The binder covers a patch of helices, strands and loops, including the C-terminal tail, on a Roadblock/LAMTOR2 domain-containing protein from Verrucomicrobiota. None of these designs has been made or assayed; structures and outcomes alike are computed.

Target: MRTPLQVALDTDEKLDAKGVVALVNKIPGVKACSILFGDGLSLAGGLPAELDTDGICAMAPSLIQRVENHLVDTKLGLLRGMTLSCMKGAITFYMHENLCLAALHGDLDLPGETRDKLSRVVHELSRKYSHPV

Starting antibody Fv: VH: EVQLVQSGAEVKKPGSSVKVSCKASGYTSTYSSSNWVRQAPGQGLEWMGEIDTYYDETFYAQKFQGRVTITADKSTSTAYMELSSLRSEDTAVYYCARLNYPGIFGPRRYYWGQGTTVTVSS VL: DIQMTQSPSSLSASVGDRVTITCRISENDDDPYAWYQQKPGKAPKLLIYALNRLEDGVPSRFSGSGSGTDFTLTISSLQPEDFATYYCQHWYDDVITFGQGTKLEIK

Backbone model:
């Protein structure tokens, strides 16, 4: 019987964080992904060096926290994702608790099915790597 | 600030069931997991299962599959663990454990309840 | 089936000593480990999660490390409050397993 993470990624493979990155990178529209803890330390993956995205990925946790702090007064619920759309591409961050998945993609938004999948993936990785029990 | 308060000790006969409650108080997140762990006298820790209240999913240790039911009531911030077909070897202290996570990337605290002693004897 | 063995089962040490406790699994799966401290009559307390990440409020004398099939908890300079029982914990396919425990005693 498949775990929720295996269902989300449509695989029978047993998945650690590196295996998750490998499968996420194969999703149509996703060019690369990186998985980070909230303090900026990498769990797995990475974005292409030629794009020089290290700065935005290092700053993303604090940026996300500041955005969430201003969302707390709304009735929209918890912040689950944030997209930085640029002229030549986009980076979308999916987060849960203290983990963040950064997905590099084209200038068009990822399909809703893919966004739901990646949101579930980061939730399940948070269960595994941030909640030992 | 945050406290997990479990229901009181129980004495049960073999073949019966027990349902232990675990209520969170204070300023808590409604989207945290609740885990159940037991410890027989003089023995180590044994994981029983988890409920994920974000997706309303349960996960059980194989040993307890078919005998344990874990549920939660989000409106009262209370989780429940029910163990059926009790045997003398189910005599243990039962703990709930829960992450209190006030926001994305915020500080986290992992809380345990005080434990509930369940004694199964004839 | 993943078999998990924690060693030693008990250990005597003096205040100021460096202490190492080991948890071993039967096959390498790159899954995360955690370490817990438990004092008599008390619930367990999380020390280390995700192999080597220190839980907030836990003194820096505690550290976790390891690779492959062997994982360790190290206490760099033992304090009087550190005498307790220690458990490792492993995650595999949504199943959590605890080690048998290591009782750390003053001597």
């Amino acid at each position: 019987m498949r775990t929720p993470l295996q269902v989300a990624l449509d695989t029978d493979e047993k998945l650690d964080a590196k295996g998750v990155v490998a499968l996420v990178n194969k999703i149509p529209g996703v060019k690369a992904c990186s998985i980070l803890f909230g303090d900026g330390l990498s769990l797995a993956g990475g974005l292409p060096a030629e794009l020089d995205t290290d700065g935005i990925c290092a700053m993303a946790p604090s940026l996300i926290q500041r955005v969430e702090n201003h969302l707390v007064d709304t009735k929209l619920g918890l912040l689950r994702g944030m997209t930085l759309s640029c002229m030549k591409g986009a980076i979308t961050f999916y987060m849960h608790e203290n983990l963040c998945l950064a997905a590099l993609h084209g200038d068009l938004d990822l399909p809703g099915e893919t966004r739901d999948k990646l949101s579930r993936v980061v939730h399940e990785l948070s269960r595994k790597y941030s909640h030992p029990v | 600030e945050v406290q997990l308060v479990q229901s009181g000790a129980e004495v049960k006969k073999p073949g019966s069931s027990v349902k232990v409650s675990c209520k969170a108080s204070g300023y808590t997140s409604t989207y945290s997991s609740s885990n159940w762990v037991r410890q027989a006298p003089g023995q180590g820790l044994e994981w029983m299962g988890e409920i994920d209240t974000y997706y309303d999913e349960t996960f059980y240790a194989q040993k307890f599959q078919g005998r344990v039911t874990i549920t939660a009531d989000k409106s009262t911030s209370t989780a429940y663990m029910e163990l059926s077909s009790l045997r003398s070897e189910d005599t243990a202290v039962y703990y709930c454990a829960r992450l209190n996570y006030p926001g994305i990337f915020g500080p986290r605290r992992y809380y345990w309840g005080q434990g509930t002693t369940v004694t199964v004897s004839s | 089936d993943i078999q998990m063995t924690q060693s030693p089962s008990s250990l005597s040490a003096s205040v100021g000593d460096r202490v190492t406790i080991t948890c071993r699994i039967s096959e390498n799966d790159d899954d995360p480990y955690a370490w817990y401290q438990q004092k008599p009559g008390k619930a367990p307390k999380l020390l280390i999660y995700a192999l080597n990440r220190l839980e907030d409020g836990v003194p820096s004398r505690f550290s976790g490390s390891g690779s492959g099939t062997d994982f360790t908890l190290t206490i760099s300079s033992l304090q009087p409050e550190d005498f307790a029982t220690y458990y490792c914990q492993h995650w595999y396919d949504d199943v959590i397993t605890f080690g048998q425990g290591t009782k750390l005693e003053i001597k």

Numbering is sequential along each chain. The binder's residues are called heavy-chain or light-chain, and the partners they touch belong to the target. Each trial mutates the best design so far, the incumbent.

## Trial 1

Problem: Heavy-chain Y55N joins light-chain D31Y, Y92K and D93G. Y55 lies against target R120 and H123, D31 pairs with K128, and Y92 and D93 engage K14. Where does the variant land relative to the incumbent?

Solution: Far below it in predicted binding, with no reliable pose to examine. Removing two salt bridges and placing lysine near target K14 probably spoils the charge match.

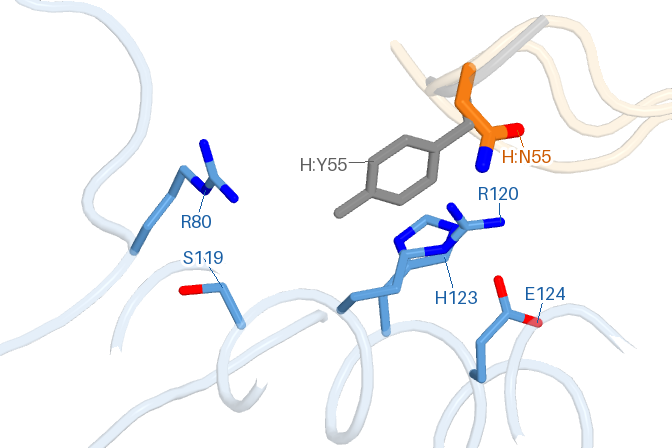
Heavy-chain Y55N, overlaid on the earlier pose near target R120 and H123, with old side chain gray, new orange and target blue. Here and below, any dashes link polar atoms that lie close in one sampled model; the text goes by what most predictions agree on, which may be fewer bonds.

## Trial 2

Problem: Heavy-chain I104L joins light-chain D30N, Y92S and I96R. I104 touches target E68, L79 and M95, D30 sits by acidic D16, Y92 hydrogen-bonds to K14, and I96 touches V133. Is this an upgrade or a downgrade?

Solution: A predicted upgrade, and all four mutations carry forward. L104 additionally reaches target H96 and Q65, N30 removes a like-charge pairing, and S92 keeps the hydrogen bond. R96 bonds to the backbone of H131 and P132, despite nearby positive R127. Any of these could contribute.

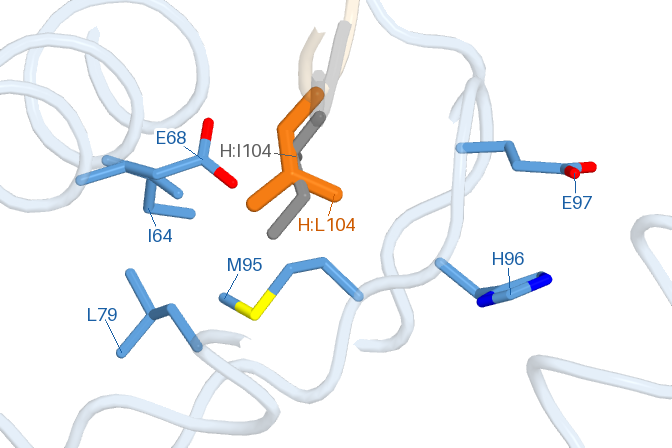
Heavy-chain I104L among target E68, L79, M95 and H96.

## Trial 3

Problem: Heavy-chain G103Q and L104F join light-chain P32N. G103 grazes target E68, L104 nestles among E68, L79, M95 and H96, and P32 rests on K128 and Y129. What's the binding verdict?

Solution: Unfavorable: weaker predicted binding. F104 touches only target I64 and M95 and loses its backbone hydrogen bonds, suggesting the ring fits poorly. Q103 adds little, and N32's new bonds to the K128 and Y129 backbone apparently fail to compensate.

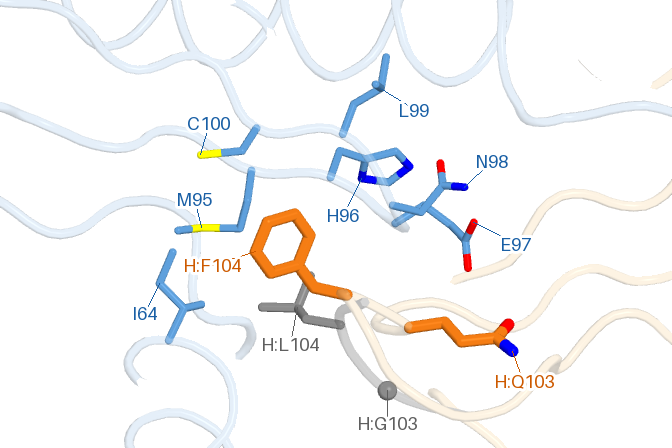
Heavy-chain L104F and G103Q near target I64, M95, E97 and N98.

## Trial 4

Problem: Heavy-chain S33N and L99G join light-chain P32L. S33 brushes target H131, L99 presses against it, and P32 touches K128 and Y129. Where does the variant land?

Solution: Below the incumbent, by prediction. N33 meets target H131 and L32 keeps proline's partners, but G99 loses contact. Heavy-chain L104 also leaves E68, L79 and H96, so glycine may loosen CDR-H3.

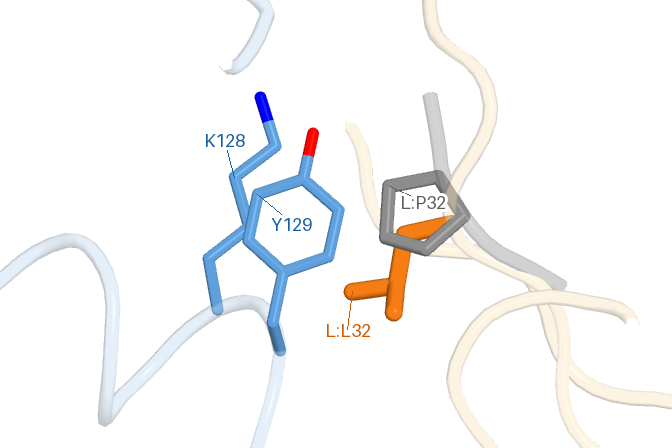
Light-chain P32L beside target K128 and Y129.

## Trial 5

Problem: Heavy-chain L104V and F105P join light-chain R53D and R96K. L104 touches target L79 and M95, while F105 fills a pocket including P61, I64 and L99. R53 pairs with D39, and R96 bonds to the tail's backbone. Upgrade or downgrade?

Solution: A large predicted downgrade. V104, P105 and D53 lose steady contact, and K96 only skims the tail. Proline lacks both an aromatic ring and a backbone NH, and aspartate would repel target D39; both plausibly hurt.

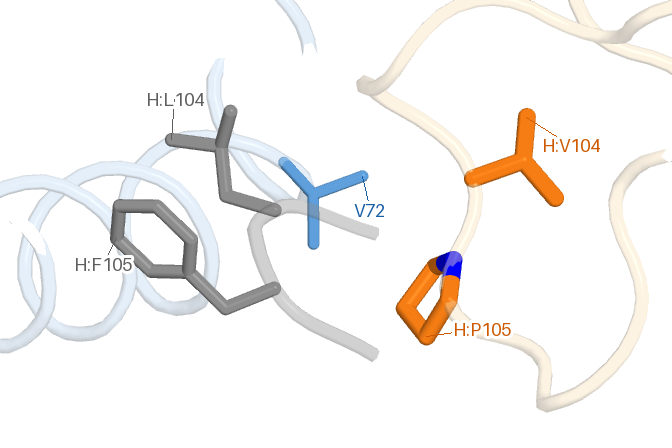
Heavy-chain F105P and L104V near target V72, with the old binder overlaid on the new pose.

## Trial 6

Problem: The mutations are heavy-chain Y31D, E50P, R108A and Y110L. Y31 touches target L78 and H96, E50 pairs with R127, R108 bonds to the S130 backbone, and Y110 covers H131 through V133. What's the verdict?

Solution: Unfavorable: binding is predicted to weaken. D31, P50 and A108 disengage, and L110 keeps only target V133. The lost salt bridge and hydrogen bonds probably matter.

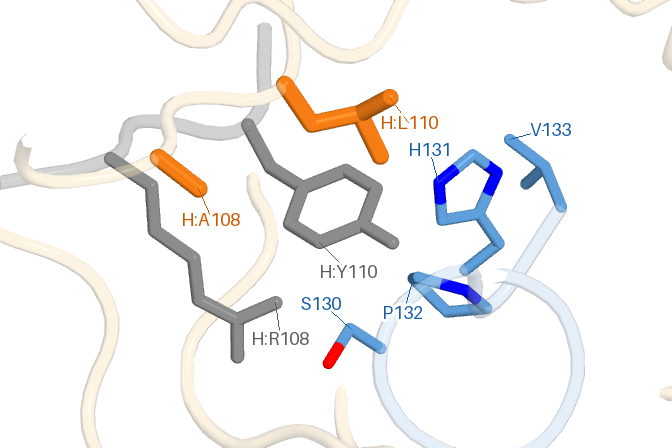
Heavy-chain Y110L and R108A beside target S130 through V133.

## Trial 7

Problem: Heavy-chain F105H joins light-chain N30Y, D31N and A50L. F105 occupies its pocket, N30 touches target D16, D31 pairs with K14 and K128, and A50 touches Y129. Where does this land?

Solution: Far below the incumbent in the predictions. H105 leaves the pocket for target N69, Y30 loses contact, and N31 retains only a hydrogen bond to K128, although L50 adds F37. A polar ring likely suits the largely hydrophobic pocket poorly, and the lost salt bridges may compound this.

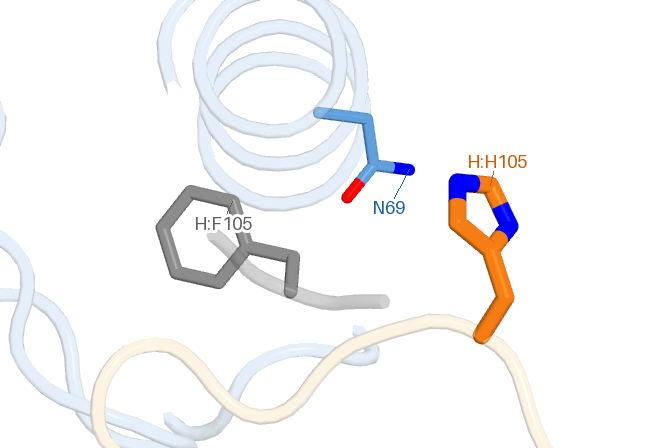
Heavy-chain F105H near target N69, with the old binder overlaid on the new pose.

## Trial 8

Problem: Heavy-chain D52T and F59E join light-chain R53L and Q89L. D52 hydrogen-bonds to target H123, F59 lies on P4 and R127, R53 engages F37 and D39, and Q89 bonds to the P132 backbone. Upgrade or downgrade?

Solution: A steep predicted downgrade. T52 merely touches target R127, E59 disengages, L53 rests on F37 and L41, and L89 stays against P132 and V133. Hydrophobic contact apparently cannot replace the lost polar bonds and aromatic packing.

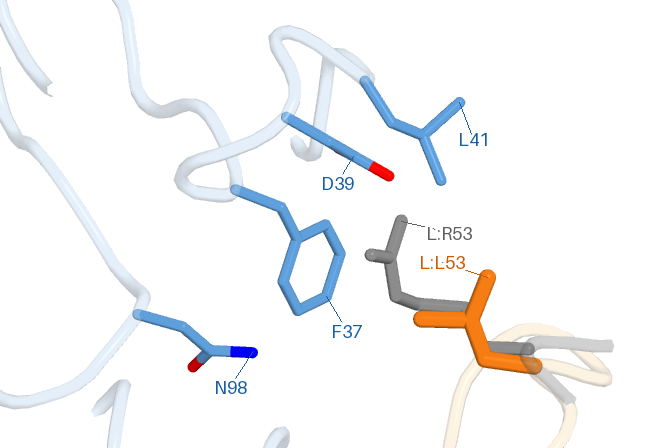
Light-chain R53L near target F37, D39 and L41.

## Trial 9

Problem: Heavy-chain Y101R joins light-chain R53K and W91Y. Y101 touches target E97 and N98, R53 pairs with D39, and W91 leans on K128. What's the verdict?

Solution: Indifferent: no real predicted change, so the incumbent stays. R101 forms a salt bridge with target E97, K53 preserves the one with D39, and Y91 spreads along the tail, bonding to the Y129 backbone. Small losses at heavy-chain L104, F105 and Y110 may offset these gains.

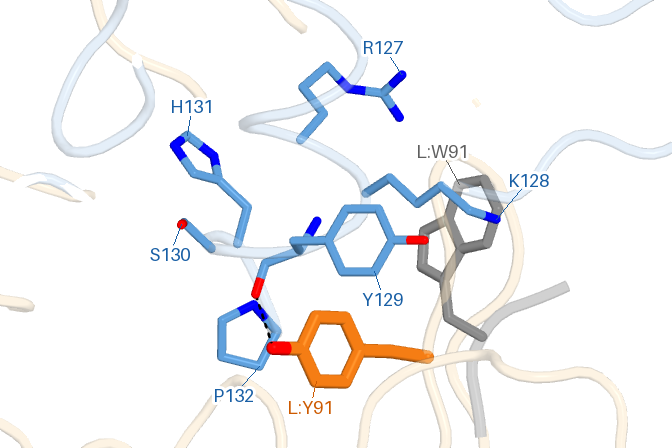
Light-chain W91Y beside target K128, Y129, H131 and P132.

## Trial 10

Problem: Heavy-chain Y101V and Y110L join light-chain D94Y. Y101 touches target E97 and N98, Y110 covers the tail, and D94 touches T3 and pairs with R127 near acidic E124. Where does this land?

Solution: Above the incumbent in predicted binding, so all three carry forward. Y94 lies across target T3, P4, E124 and R127, hydrogen-bonding to E124 and the L5 backbone. Heavy-chain D52 and E57 gain salt bridges to R127. V101 keeps only E97 and L110 only V133, making Y94 the likeliest contributor, though it is never tried alone.

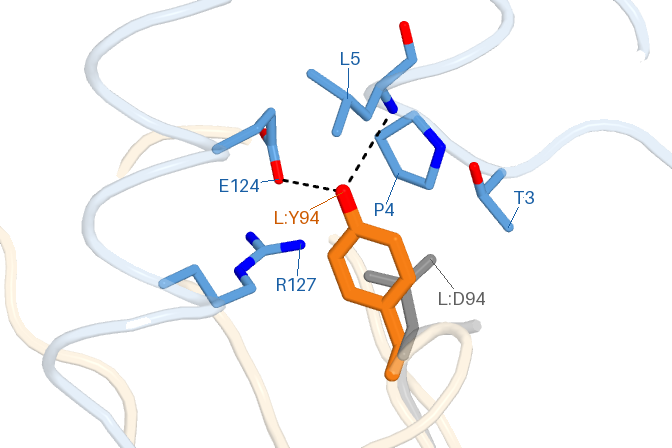
Light-chain D94Y among target T3, P4, L5, E124 and R127.

## Trial 11

Problem: Heavy-chain V101I and F105L join light-chain N30D and R96V. V101 touches target E97, F105 fills its pocket, N30 hydrogen-bonds to D16, and R96 bonds to the tail's backbone. Upgrade or downgrade?

Solution: A predicted downgrade. I101 adds target N98, while L105 shifts to P61, S62 and Q65. D30 restores the like-charge pairing with D16, and V96 touches V133 without hydrogen bonding. Both light-chain mutations plausibly cost binding.

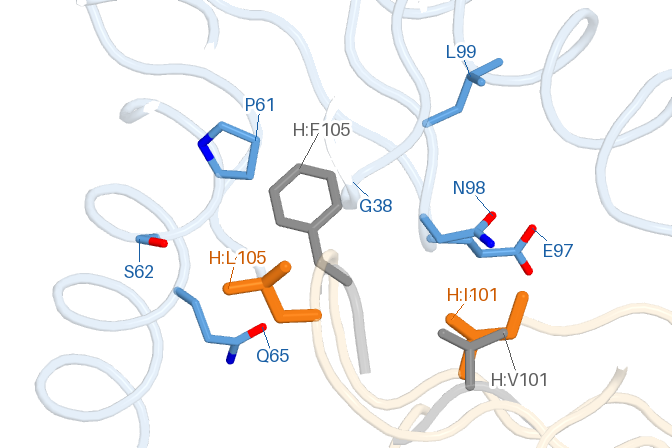
Heavy-chain F105L and V101I near target P61, S62, Q65, E97 and N98.

## Trial 12

Problem: Heavy-chain F59L and L104N join light-chain S92P and D93Y. F59 covers target P4 and R127, L104 touches L79, M95 and H96, and S92 and D93 bond to K14. What's the verdict?

Solution: Unfavorable: weaker modelled binding. N104 adds hydrogen bonds to target E68 and the L79 backbone, but L59 and P92 disengage, and Y93 touches T3 and K14 without a salt bridge. Those losses probably outweigh the new bonds.

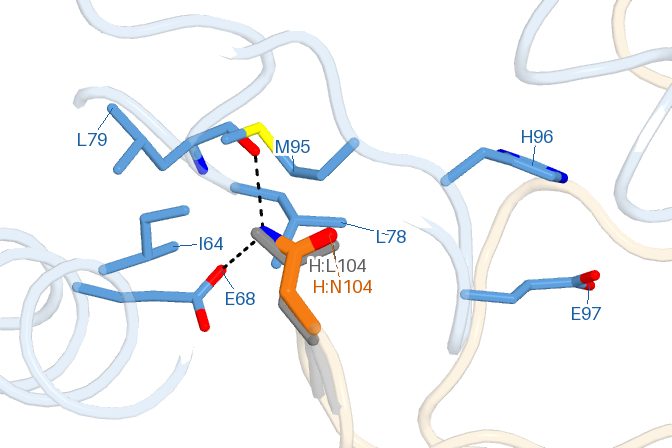
Heavy-chain L104N among target E68, L78, L79 and M95.

## Trial 13

Problem: The mutations are heavy-chain S33P, P102G and F105L. S33 grazes target R127 and H131, P102 has no steady partner, and F105 fills its pocket. Where does this land?

Solution: On par in predicted binding; the incumbent stays. P33 meets target H131, and L105 again shifts toward P61 and S62. Heavy-chain G102, L105 and G106 form backbone bonds to Q65, perhaps compensating for the lost ring. F105L therefore need not explain trial 11.

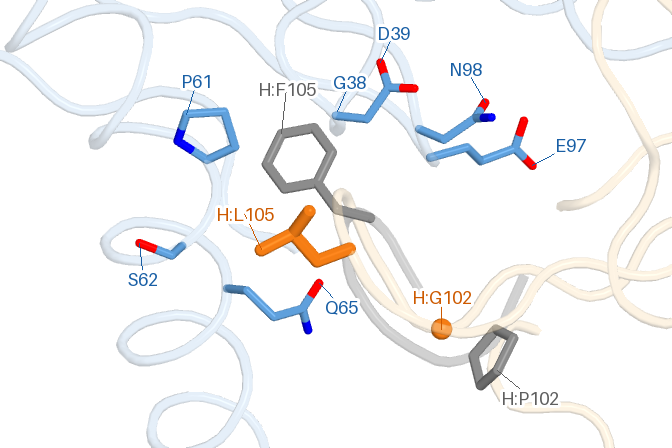
Heavy-chain F105L and P102G near target P61, S62 and Q65.

## Trial 14

Problem: Heavy-chain N35K, E57W and F59M join light-chain Q89F. N35 touches target V133, E57 pairs with R120 and R127, F59 covers P4 and R127, and Q89 bonds to the P132 backbone. Upgrade or downgrade?

Solution: A large predicted downgrade. K35 hydrogen-bonds to the tail, but W57 only leans on target R127, M59 makes scant contact, and F89 packs without hydrogen bonding. Giving up the arginine salt bridges is a likely cost.

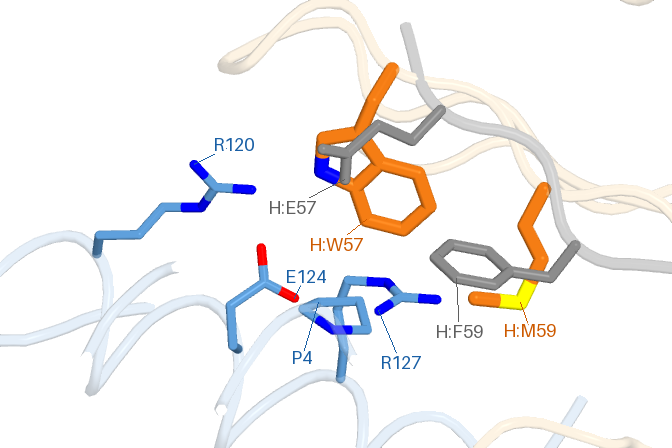
Heavy-chain E57W and F59M near target P4, R120 and R127.

## Trial 15

Problem: Heavy-chain D52N and E57S join light-chain D93S. D52 engages target H123 and R127, E57 pairs with R120 and R127, and D93 with K14. What's the verdict?

Solution: Strongly unfavorable: much weaker predicted binding. N52 only touches target R127, and both serines make faint contact. The lost salt bridges apparently outweigh any relief from repulsion by E124.

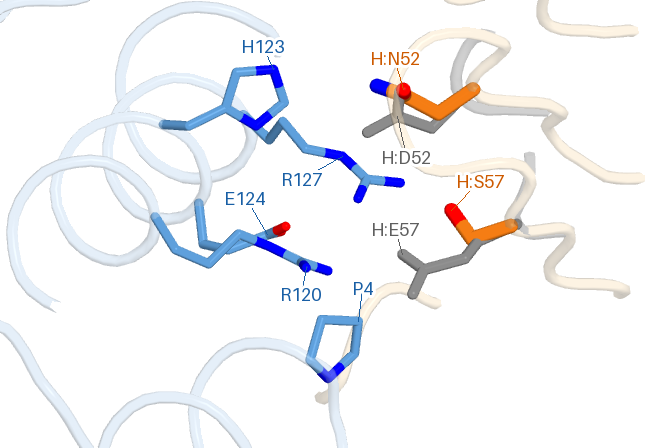
Heavy-chain D52N and E57S near target R120, H123, E124 and R127.

## What the target wants

The overall best is the trial 10 design, predicted to bind far better than the start. It carries heavy-chain Y101V, I104L and Y110L and light-chain D30N, Y92S, D94Y and I96R.

Final design: VH: EVQLVQSGAEVKKPGSSVKVSCKASGYTSTYSSSNWVRQAPGQGLEWMGEIDTYYDETFYAQKFQGRVTITADKSTSTAYMELSSLRSEDTAVYYCARLNVPGLFGPRRLYWGQGTTVTVSS VL: DIQMTQSPSSLSASVGDRVTITCRISENDNDPYAWYQQKPGKAPKLLIYALNRLEDGVPSRFSGSGSGTDFTLTISSLQPEDFATYYCQHWSDYVRTFGQGTKLEIK

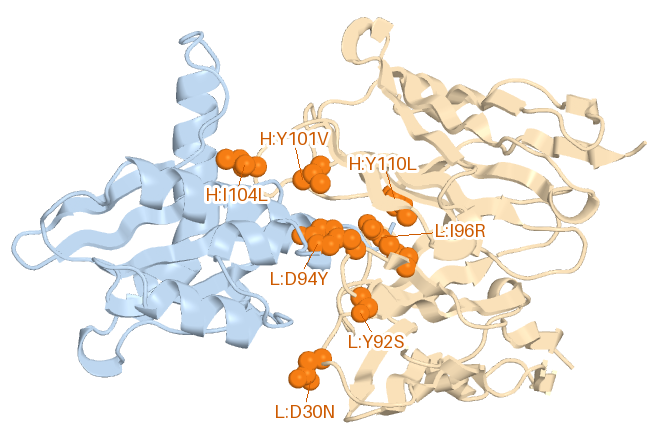
The final complex, with target pale blue, binder pale orange and mutated side chains as orange spheres.

Since mutations come in groups, individual preferences are inferences. The predictions favor acids at heavy-chain 50, 52 and 57 facing target R120 and R127, and at light-chain 31 and 93 facing K14 and K128. Light-chain 53 suits a positive charge opposite D39.

They favor hydrophobic side chains at the CDR-H3 tip: leucine at heavy-chain 104, and phenylalanine at 105, where leucine passes in one combination. Aromatic rings at heavy-chain 59 and light-chain 94 cover target P4 and R127, while hydrogen-bond donors at light-chain 89 and 96 hold the tail's backbone.

The predictions argue against neutralizing those paired acids, putting proline or histidine at heavy-chain 105, or placing an acid opposite target D16 or D39.